# Side-chain edits at the interface of an antibody Fv and an archaeal MoaD/ThiS family protein

An aspartate in a surface loop of the target, an archaeal MoaD/ThiS family protein, was flanked by arginines of the starting antibody Fv.

Target sequence: MPATSESEIRVTGFVRCMKIEVRSGDETYYVDSDKPISVGSVLDNLGIAHSTVLAVIGDTIIPHTSIISDDVSIELVIVSSGG

Starting design: VH: EVKLHQSGAELVNPGASVKISCKAPGYDFISSRMEWVKQRPGHGLEWIGEINPRNGETNYNEKFKDKATFTADTSSNTAYMQLSSLTSDDSAVYYCAKIRFGYWGQGTTVTVSS VL: DIELTQSPSSMYASLGERVTITCKASQDIGEQLNWFQQKPGKSPKTLIYHADELLDGVPSRFSGSGSGQDYSLIISSLEFEDMGIYYCLQLWDEPLTFGGGTKLELK

Computed backbone of the complex, before any changes:
């Protein structure tokens, strides 16, 4: 059953689905994927324009072309609108 | 494209230990786990296990939990696998891989002298 | 452990021929299957992930299909550079396991 709640059950090991946490200001979003997915595609899934944010994992800025293949927490840093 | 660079070939004595390194680009290093694989001539491929570089969490194939030890250093974007108590059965080519095996290192040959 | 059985274990094929290699899993693996090629003395090169997703930079003559327990790698028109050994790998459950390989040789 596809679910959007925090109580979603995850299978251990190399599971079919990984849960990517995305934090933007006070908002937290989740994107599920059963295969490797780029940061750009994560943003597309959330309806976030690529030019408006930088993606950070821990202390590392990651390009939107970077591939995510694990349960990670991405922090979005808002940049000026329009380029 | 993820380019993984492994340390060079090792010739070691039985009973010794060896430490193999695998370096990835920084943003690729943090975004996925590092996988380790053993390939022996005529024996196919075996998954040794993986490490989460973000928190150091490891997951070992039960067959190798007393043989292999993984560590990761985010400051150098390098993961390590130490093999202990080496025997001739440990002579193999060892690979690292990332992005759920989308990309592989060039391999490190370990030869345990008889 | 999930067993992966590849068929055939080896085969000969002619340039331009359509080649099909199969991988059968001992249980449903939810399309969590990669295909990779290894040439003598070289490291593996992944061709397909998630059963049918072509990795960037891999020639379009390669394709993958399947679901459940039954998966196939297809080379639509064999080229000289396609000689080598092909392996499947399941990423559904631990320990991760590999097929025994299919050696593809020029006829």
């Amino acid at each position: 059953m596809p679910a959007t709640s925090e109580s979603e059950i995850r299978v251990t090991g190399f599971v079919r689905c990984m849960k990517i946490e995305v934090r933007s200001g006070d908002e937290t979003y989740y994107v599920d994927s059963d295969k490797p997915i780029s940061v750009g595609s994560v943003l597309d899934n959330l309806g976030i324009a690529h030019s408006t944010v930088l993606a950070v994992i821990g202390d590392t800025i990651i390009p939107h072309t970077s591939i995510i293949s694990d349960d990670v927490s991405i922090e979005l840093v808002i940049v000026s609108s329009g380029g | 494209e993820v380019k993984l660079h492994q340390s060079g070939a090792e010739l070691v004595n039985p009973g010794a230990s060896v430490k193999i390194s695998c370096k990835a680009p920084g943003y690729d290093f943090i975004s996925s786990r590092m996988e380790w694989v053993k390939q022996r001539p005529g024996h196919g491929l075996e998954w040794i296990g993986e490490i989460n570089p973000r928190n150091g969490e490891t997951n070992y194939n039960e067959k190798f939990k007393d043989k292999a030890t993984f560590t990761a250093d985010t400051s150098s974007n390098t993961a390590y696998m130490q093999l202990s108590s080496l025997t001739s059965d440990d002579s193999a080519v060892y690979y690292c891989a990332k992005i759920r095996f989308g990309y592989w290192g060039q391999g490190t040959t370990v030869t345990v002298s008889s | 452990d999930i067993e992966l059985t590849q068929s055939p274990s080896s085969m000969y094929a002619s340039l331009g021929e359509r080649v099909t290699i199969t991988c059968k899993a001992s249980q449903d693996i939810g399309e969590q299957l990669n295909w990779f090629q290894q040439k003598p003395g070289k490291s593996p090169k992944t061709l397909i992930y998630h059963a049918d997703e072509l990795l960037d930079g891999v020639p379009s003559r390669f394709s993958g299909s399947g679901s459940g327990q039954d998966y196939s790698l297809i080379i639509s028109s064999l080229e000289f550079e396609d000689m080598g050994i092909y392996y499947c790998l399941q990423l559904w459950d631990e320990p991760l396991t590999f097929g025994g390989g299919t050696k593809l040789e020029l006829k």

Numbering is sequential along each chain. Antibody residues are marked heavy or light, and unmarked residues belong to the target. All structures and outcomes were computed from models of the interface, and none was measured.

The aspartate, D70, formed salt bridges with heavy R33 and heavy R54. Heavy CDR-H1 ran along I57, I62, P63 and the I67–S69 loop, while heavy CDR-H3 and the light chain gathered around D34, K35 and P36. Each candidate was compared with the template, the best design up to that point.

## CDR-H1 and CDR-H3, from I62 to P36

Heavy Y27→F scored about level with the template and was not kept. Both rings lay against I62 and P63, suggesting that the tyrosine hydroxyl added little on this nonpolar patch.

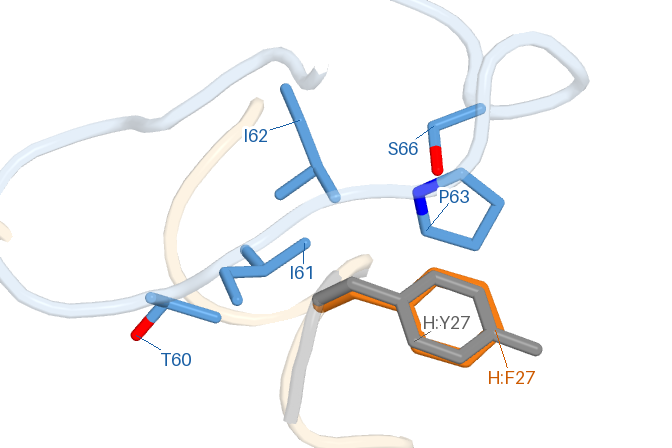
Heavy Y27→F near I62 and P63, with the old side chain in gray, the new one in orange and target residues in blue. Throughout, dashed lines are the polar contacts of just the one model drawn; some don't hold up in repeat predictions, and the text doesn't count them.

Heavy G102→L was favored by the calculation and became the template. The CDR-H3 glycine had made no consistent target contact, whereas leucine reached P36. Heavy R100 also gained contact with S69, and heavy S31 lost its backbone hydrogen bond to that residue. Covering the nonpolar proline ring probably accounted for the gain.

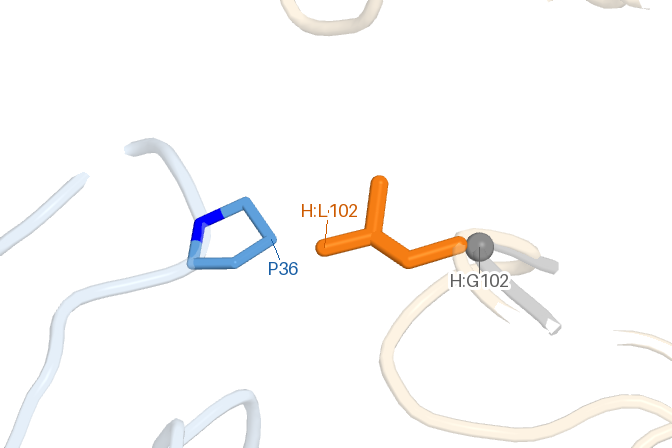
Heavy G102→L beside P36.

Heavy S31→R gave a far poorer predicted binder and was discarded. Serine had hydrogen-bonded to the I67 backbone, but arginine only grazed S69 and D70. Heavy R54 also lost its D70 salt bridge and its contact with V72. The long side chain apparently could not be housed without disturbing its neighbors.

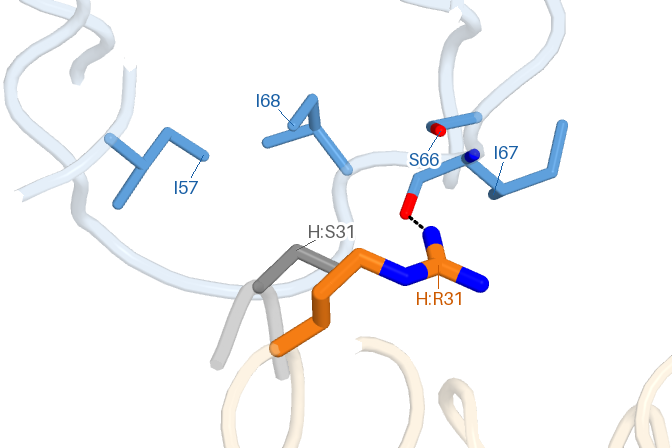
Heavy S31→R among I57, S66, I67 and I68.

Heavy S31→T left the prediction essentially unchanged, so serine stayed. Threonine preserved the hydrogen bond to the I67 backbone, touched I68 and made a backbone hydrogen bond with S69, while light L96 gained contact with R16. There seemed to be room for an extra methyl group, but no benefit from it.

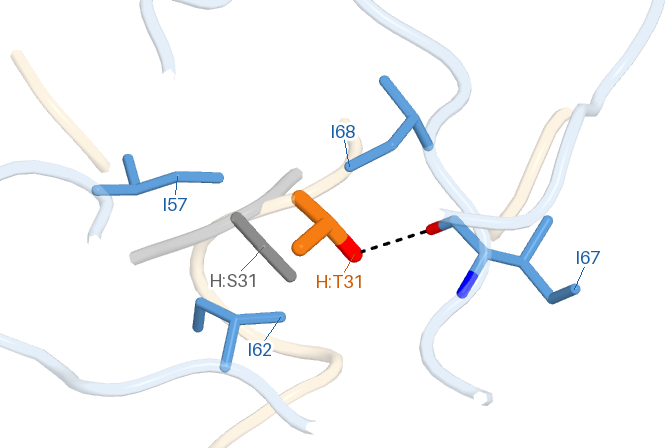
Heavy S31→T with I57, I62, I67 and I68.

Heavy R100→S scored above the template and was carried forward. The CDR-H3 arginine had touched R16, P36 and S69, placing its positive charge near that of R16. Serine instead hydrogen-bonded to S69. Heavy S31 regained contact with I68 and its backbone bond to S69, and heavy S32 settled against S69. Relief of charge repulsion and a closer fit to the loop plausibly both contributed.

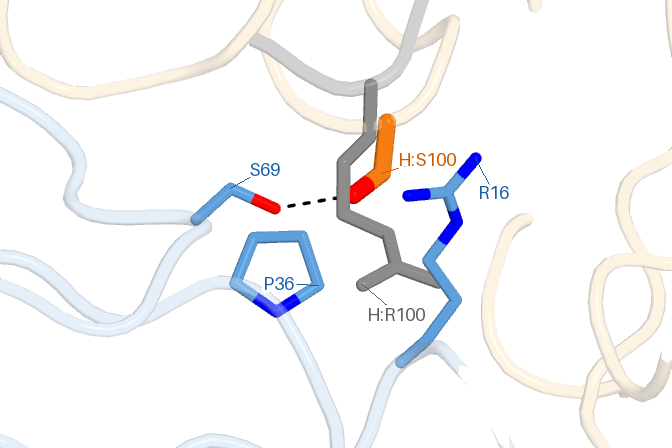
Heavy R100→S with R16, P36 and S69.

## The F14 loop, P36 and the I57–I62 patch

Light W92→M was expected neither to help nor to hurt, and was not adopted. The CDR-L3 tryptophan had rested against V11 and F14, with a backbone hydrogen bond to V15. Methionine only brushed F14, V15 and R16, and heavy Y27 lost contact with I62. The contacts did not explain why these losses cost so little.

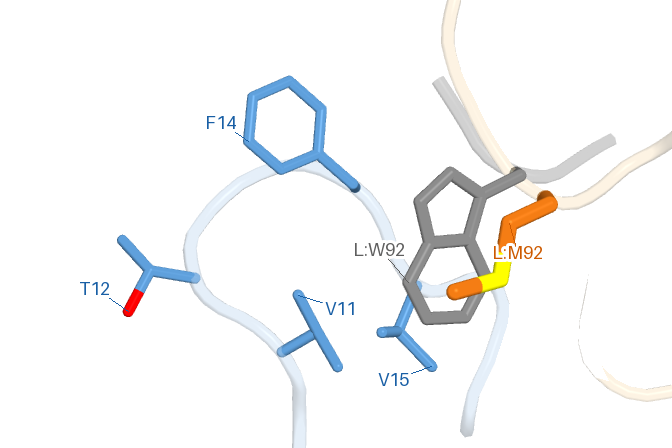
Light W92→M near V11, T12, F14 and V15.

Heavy L102→Y was disfavored by the calculation, and leucine remained. Tyrosine still met P36 and also reached I67, but light Y49 lost P36 and light E53 no longer packed against K35. The larger ring may have crowded the light chain away. Leucine thus appeared to fill a space that glycine left empty and tyrosine overfilled.

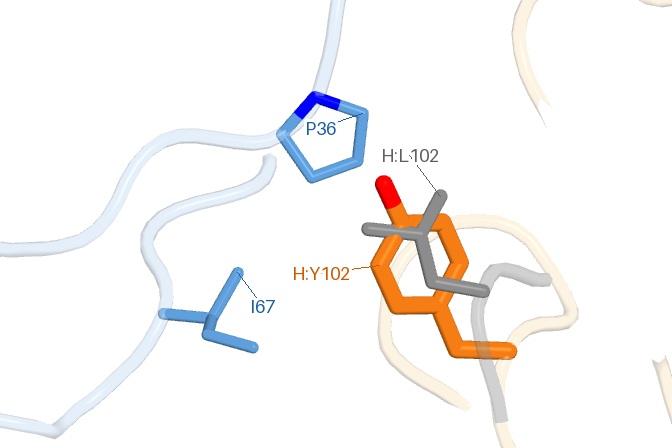
Heavy L102→Y with P36 and I67.

With heavy I30→R, the candidate scored much the same as the template, which was retained. Isoleucine had lain across I57, T60 and I62. Arginine touched only T60 but hydrogen-bonded to it, so a polar contact seemed to offset the lost hydrophobic ones.

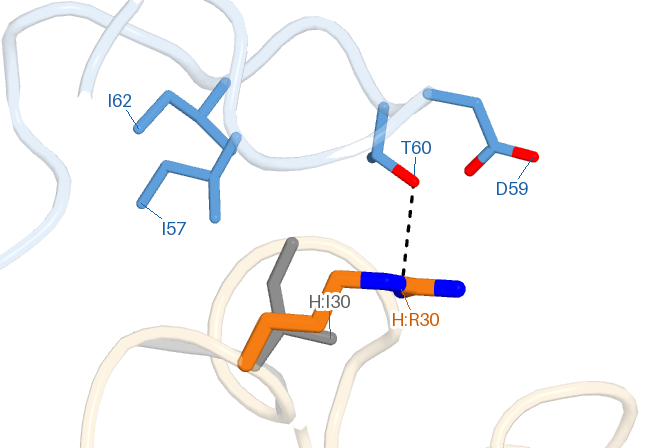
Heavy I30→R near I57, D59, T60 and I62.

Light Y49→L produced a poorer predicted binder and was dropped. This framework tyrosine had leaned on P36, which the shorter leucine scarcely reached. A new contact between heavy I99 and S69 did not compensate. Aromatic rings often pair well with proline, and leucine probably could not supply the same flat surface.

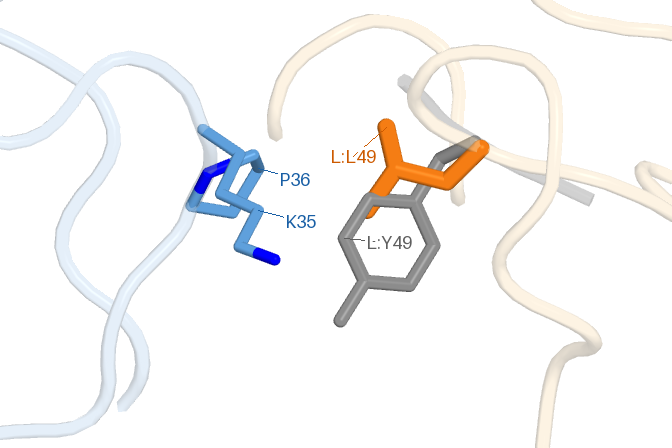
Light Y49→L beside K35 and P36.

## CDR-H1 and CDR-H2 along the I67–V72 segment

Heavy S31→H scored far below the template and was rejected. Histidine touched I57 and gave up the serine's contacts with I67, I68 and S69. Heavy Y27 lost P63 and gained I57, while heavy I30 lost I57 and T60. The ring was probably too bulky to sit against the target loop, forcing CDR-H1 to rearrange.

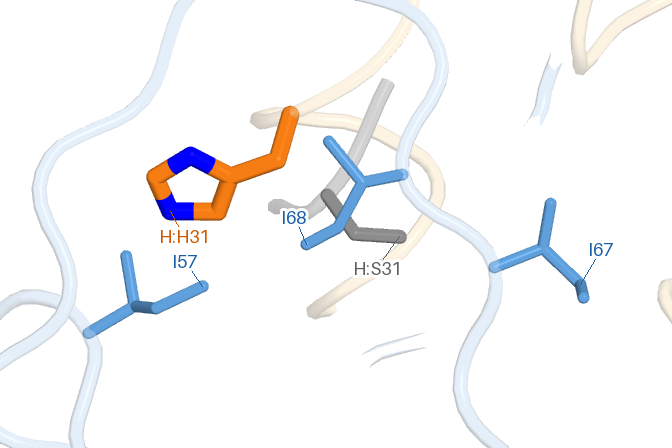
Heavy S31→H among I57, I67 and I68.

Heavy N52→D was expected to hurt binding severely, so asparagine was kept. The neutral CDR-H2 amide had been at the edge of contact with D70, and aspartate put a negative charge beside that carboxylate. Heavy S31 lost its hold on I67 and I68, and heavy R54 lost V72. Because the side chains are nearly the same size, repulsion was the likely cause.

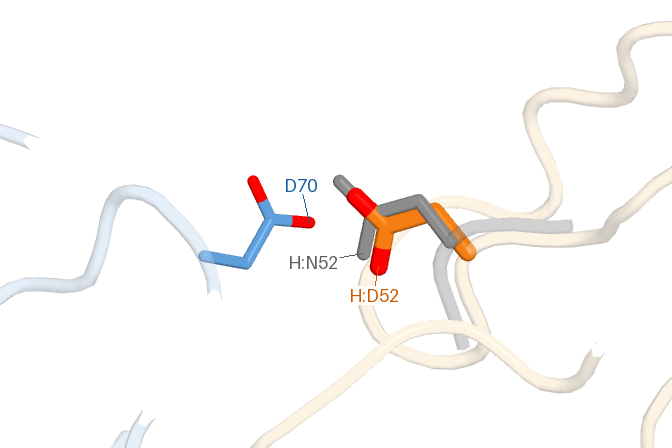
Heavy N52→D next to D70.

The calculation strongly disfavored heavy S31→Q, and the template stood. Glutamine met I57 in place of the I67–S69 loop. Heavy L102 gained I67, but heavy Y27 lost I62, heavy I30 lost T60 and heavy S32 lost S69. Arginine, histidine and glutamine differ in charge and shape, so their shared penalty, set against the tolerance of threonine, pointed to a size limit.

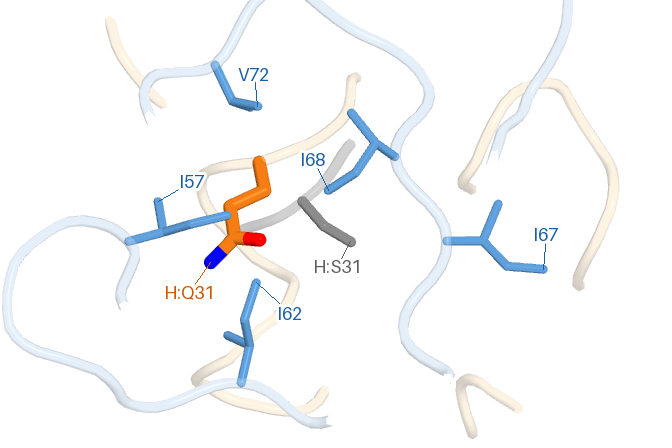
Heavy S31→Q with I57, I62, I67, I68 and V72.

Heavy S32→N yielded a better predicted binder, which became the template. Serine had simply touched S69, whereas asparagine hydrogen-bonded to the backbone of I67 and S69. Heavy S31 gave up its own contacts with I67, I68 and S69. The amide, both a donor and an acceptor, appeared to take over as the anchor to this exposed backbone.

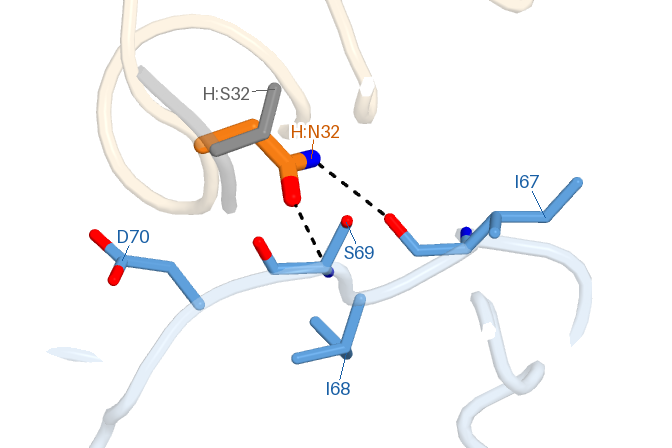
Heavy S32→N along I67, I68, S69 and D70.

Heavy R54→K fell far below the template in score and was not retained. Arginine had lain against D70 and V72, formed a salt bridge with D70 and hydrogen-bonded to the D71 backbone. Lysine preserved only the last of these. Heavy I30 also lost T60 and heavy S100 lost its bond to S69, despite new contacts from heavy E50 to F14 and heavy L102 to I67. The broad guanidinium group evidently offered more than positive charge.

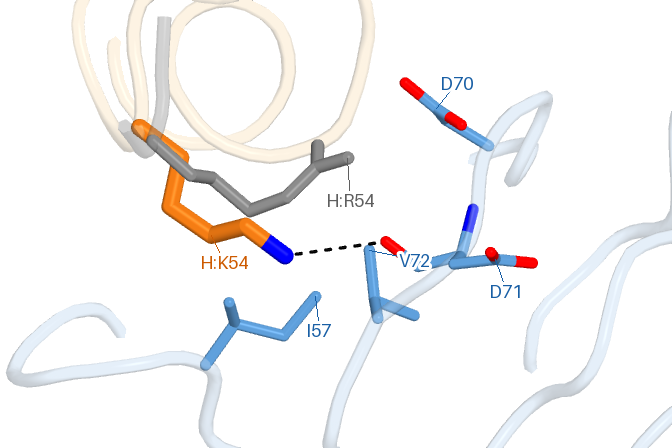
Heavy R54→K with I57, D70, D71 and V72.

## CDR-L3 and CDR-H3 around R16

Light L91→G was heavily disfavored by the calculation and was set aside. Leucine had packed against R16, while glycine made only a glancing contact with F14. The binding pose shifted, bringing heavy E50 to T12 and giving both heavy E50 and heavy S100 hydrogen bonds to the G13 backbone. The leucine may have served as a support that fixed the orientation of the Fv.

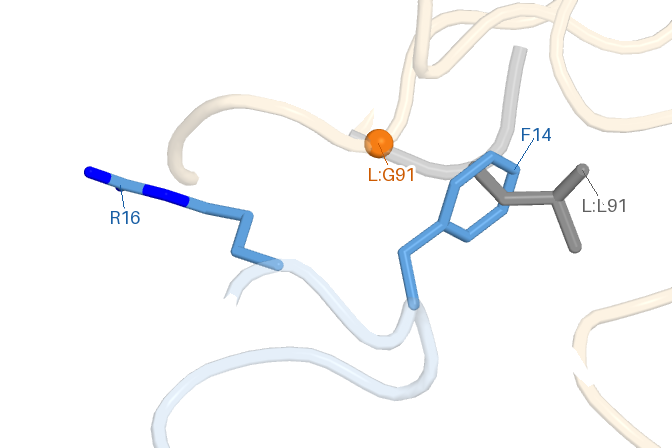
Light L91→G near F14 and R16.

Heavy F101→S scored below the template, so phenylalanine stayed. Neither residue contacted the target consistently, leaving the result unexplained by the interface. The ring may have supported CDR-H3 or the pairing of the heavy and light chains.

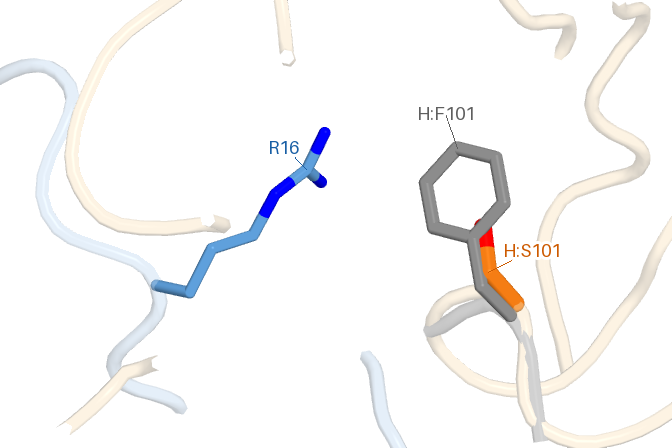
Heavy F101→S with R16.

## The assembled interface

The best design carried heavy S32→N/R100→S/G102→L. It was a far better predicted binder than the starting Fv, and its interface was modelled with confidence.

Final design: VH: EVKLHQSGAELVNPGASVKISCKAPGYDFISNRMEWVKQRPGHGLEWIGEINPRNGETNYNEKFKDKATFTADTSSNTAYMQLSSLTSDDSAVYYCAKISFLYWGQGTTVTVSS VL: DIELTQSPSSMYASLGERVTITCKASQDIGEQLNWFQQKPGKSPKTLIYHADELLDGVPSRFSGSGSGQDYSLIISSLEFEDMGIYYCLQLWDEPLTFGGGTKLELK

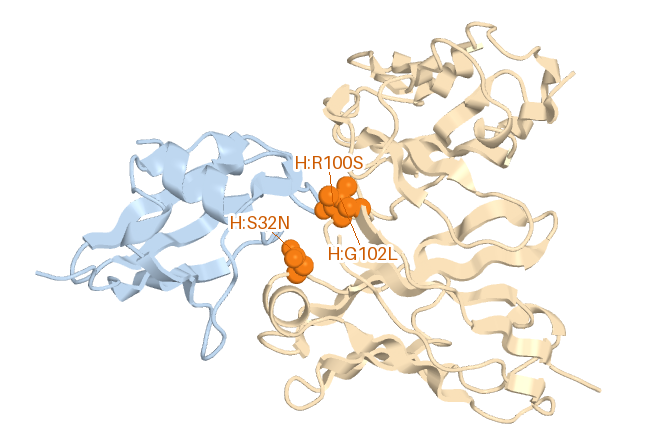
The whole final complex, with the target in pale blue, the Fv in pale orange and side chains that differ from the start as orange spheres.

## What the predictions favored

Around D70, the predictions favored arginine over lysine at heavy 54 and a neutral amide over an acid at heavy 52. Along the I67–S69 loop, they favored asparagine at heavy 32, serine at heavy 100 and a small residue, serine or threonine, at heavy 31. P36 was best covered by leucine at heavy 102 and an aromatic ring at light 49. Leucine at light 91, against R16, and phenylalanine at heavy 101 were both worth keeping.

Other contacts in the final model were never edited, so their individual worth remained untested. These included salt bridges from heavy R33 to D70, heavy E35 and heavy E50 to R16, and light E53 to K35, as well as heavy I99 against P36 and I67. Heavy 27, heavy 30 and light 92 each tolerated the one substitution tried.

Overall, the predictions favored short polar side chains along the target loop and well-fitted nonpolar cover over P36. They argued against bulk at heavy 31, tyrosine at heavy 102, and like charges beside D70 or R16.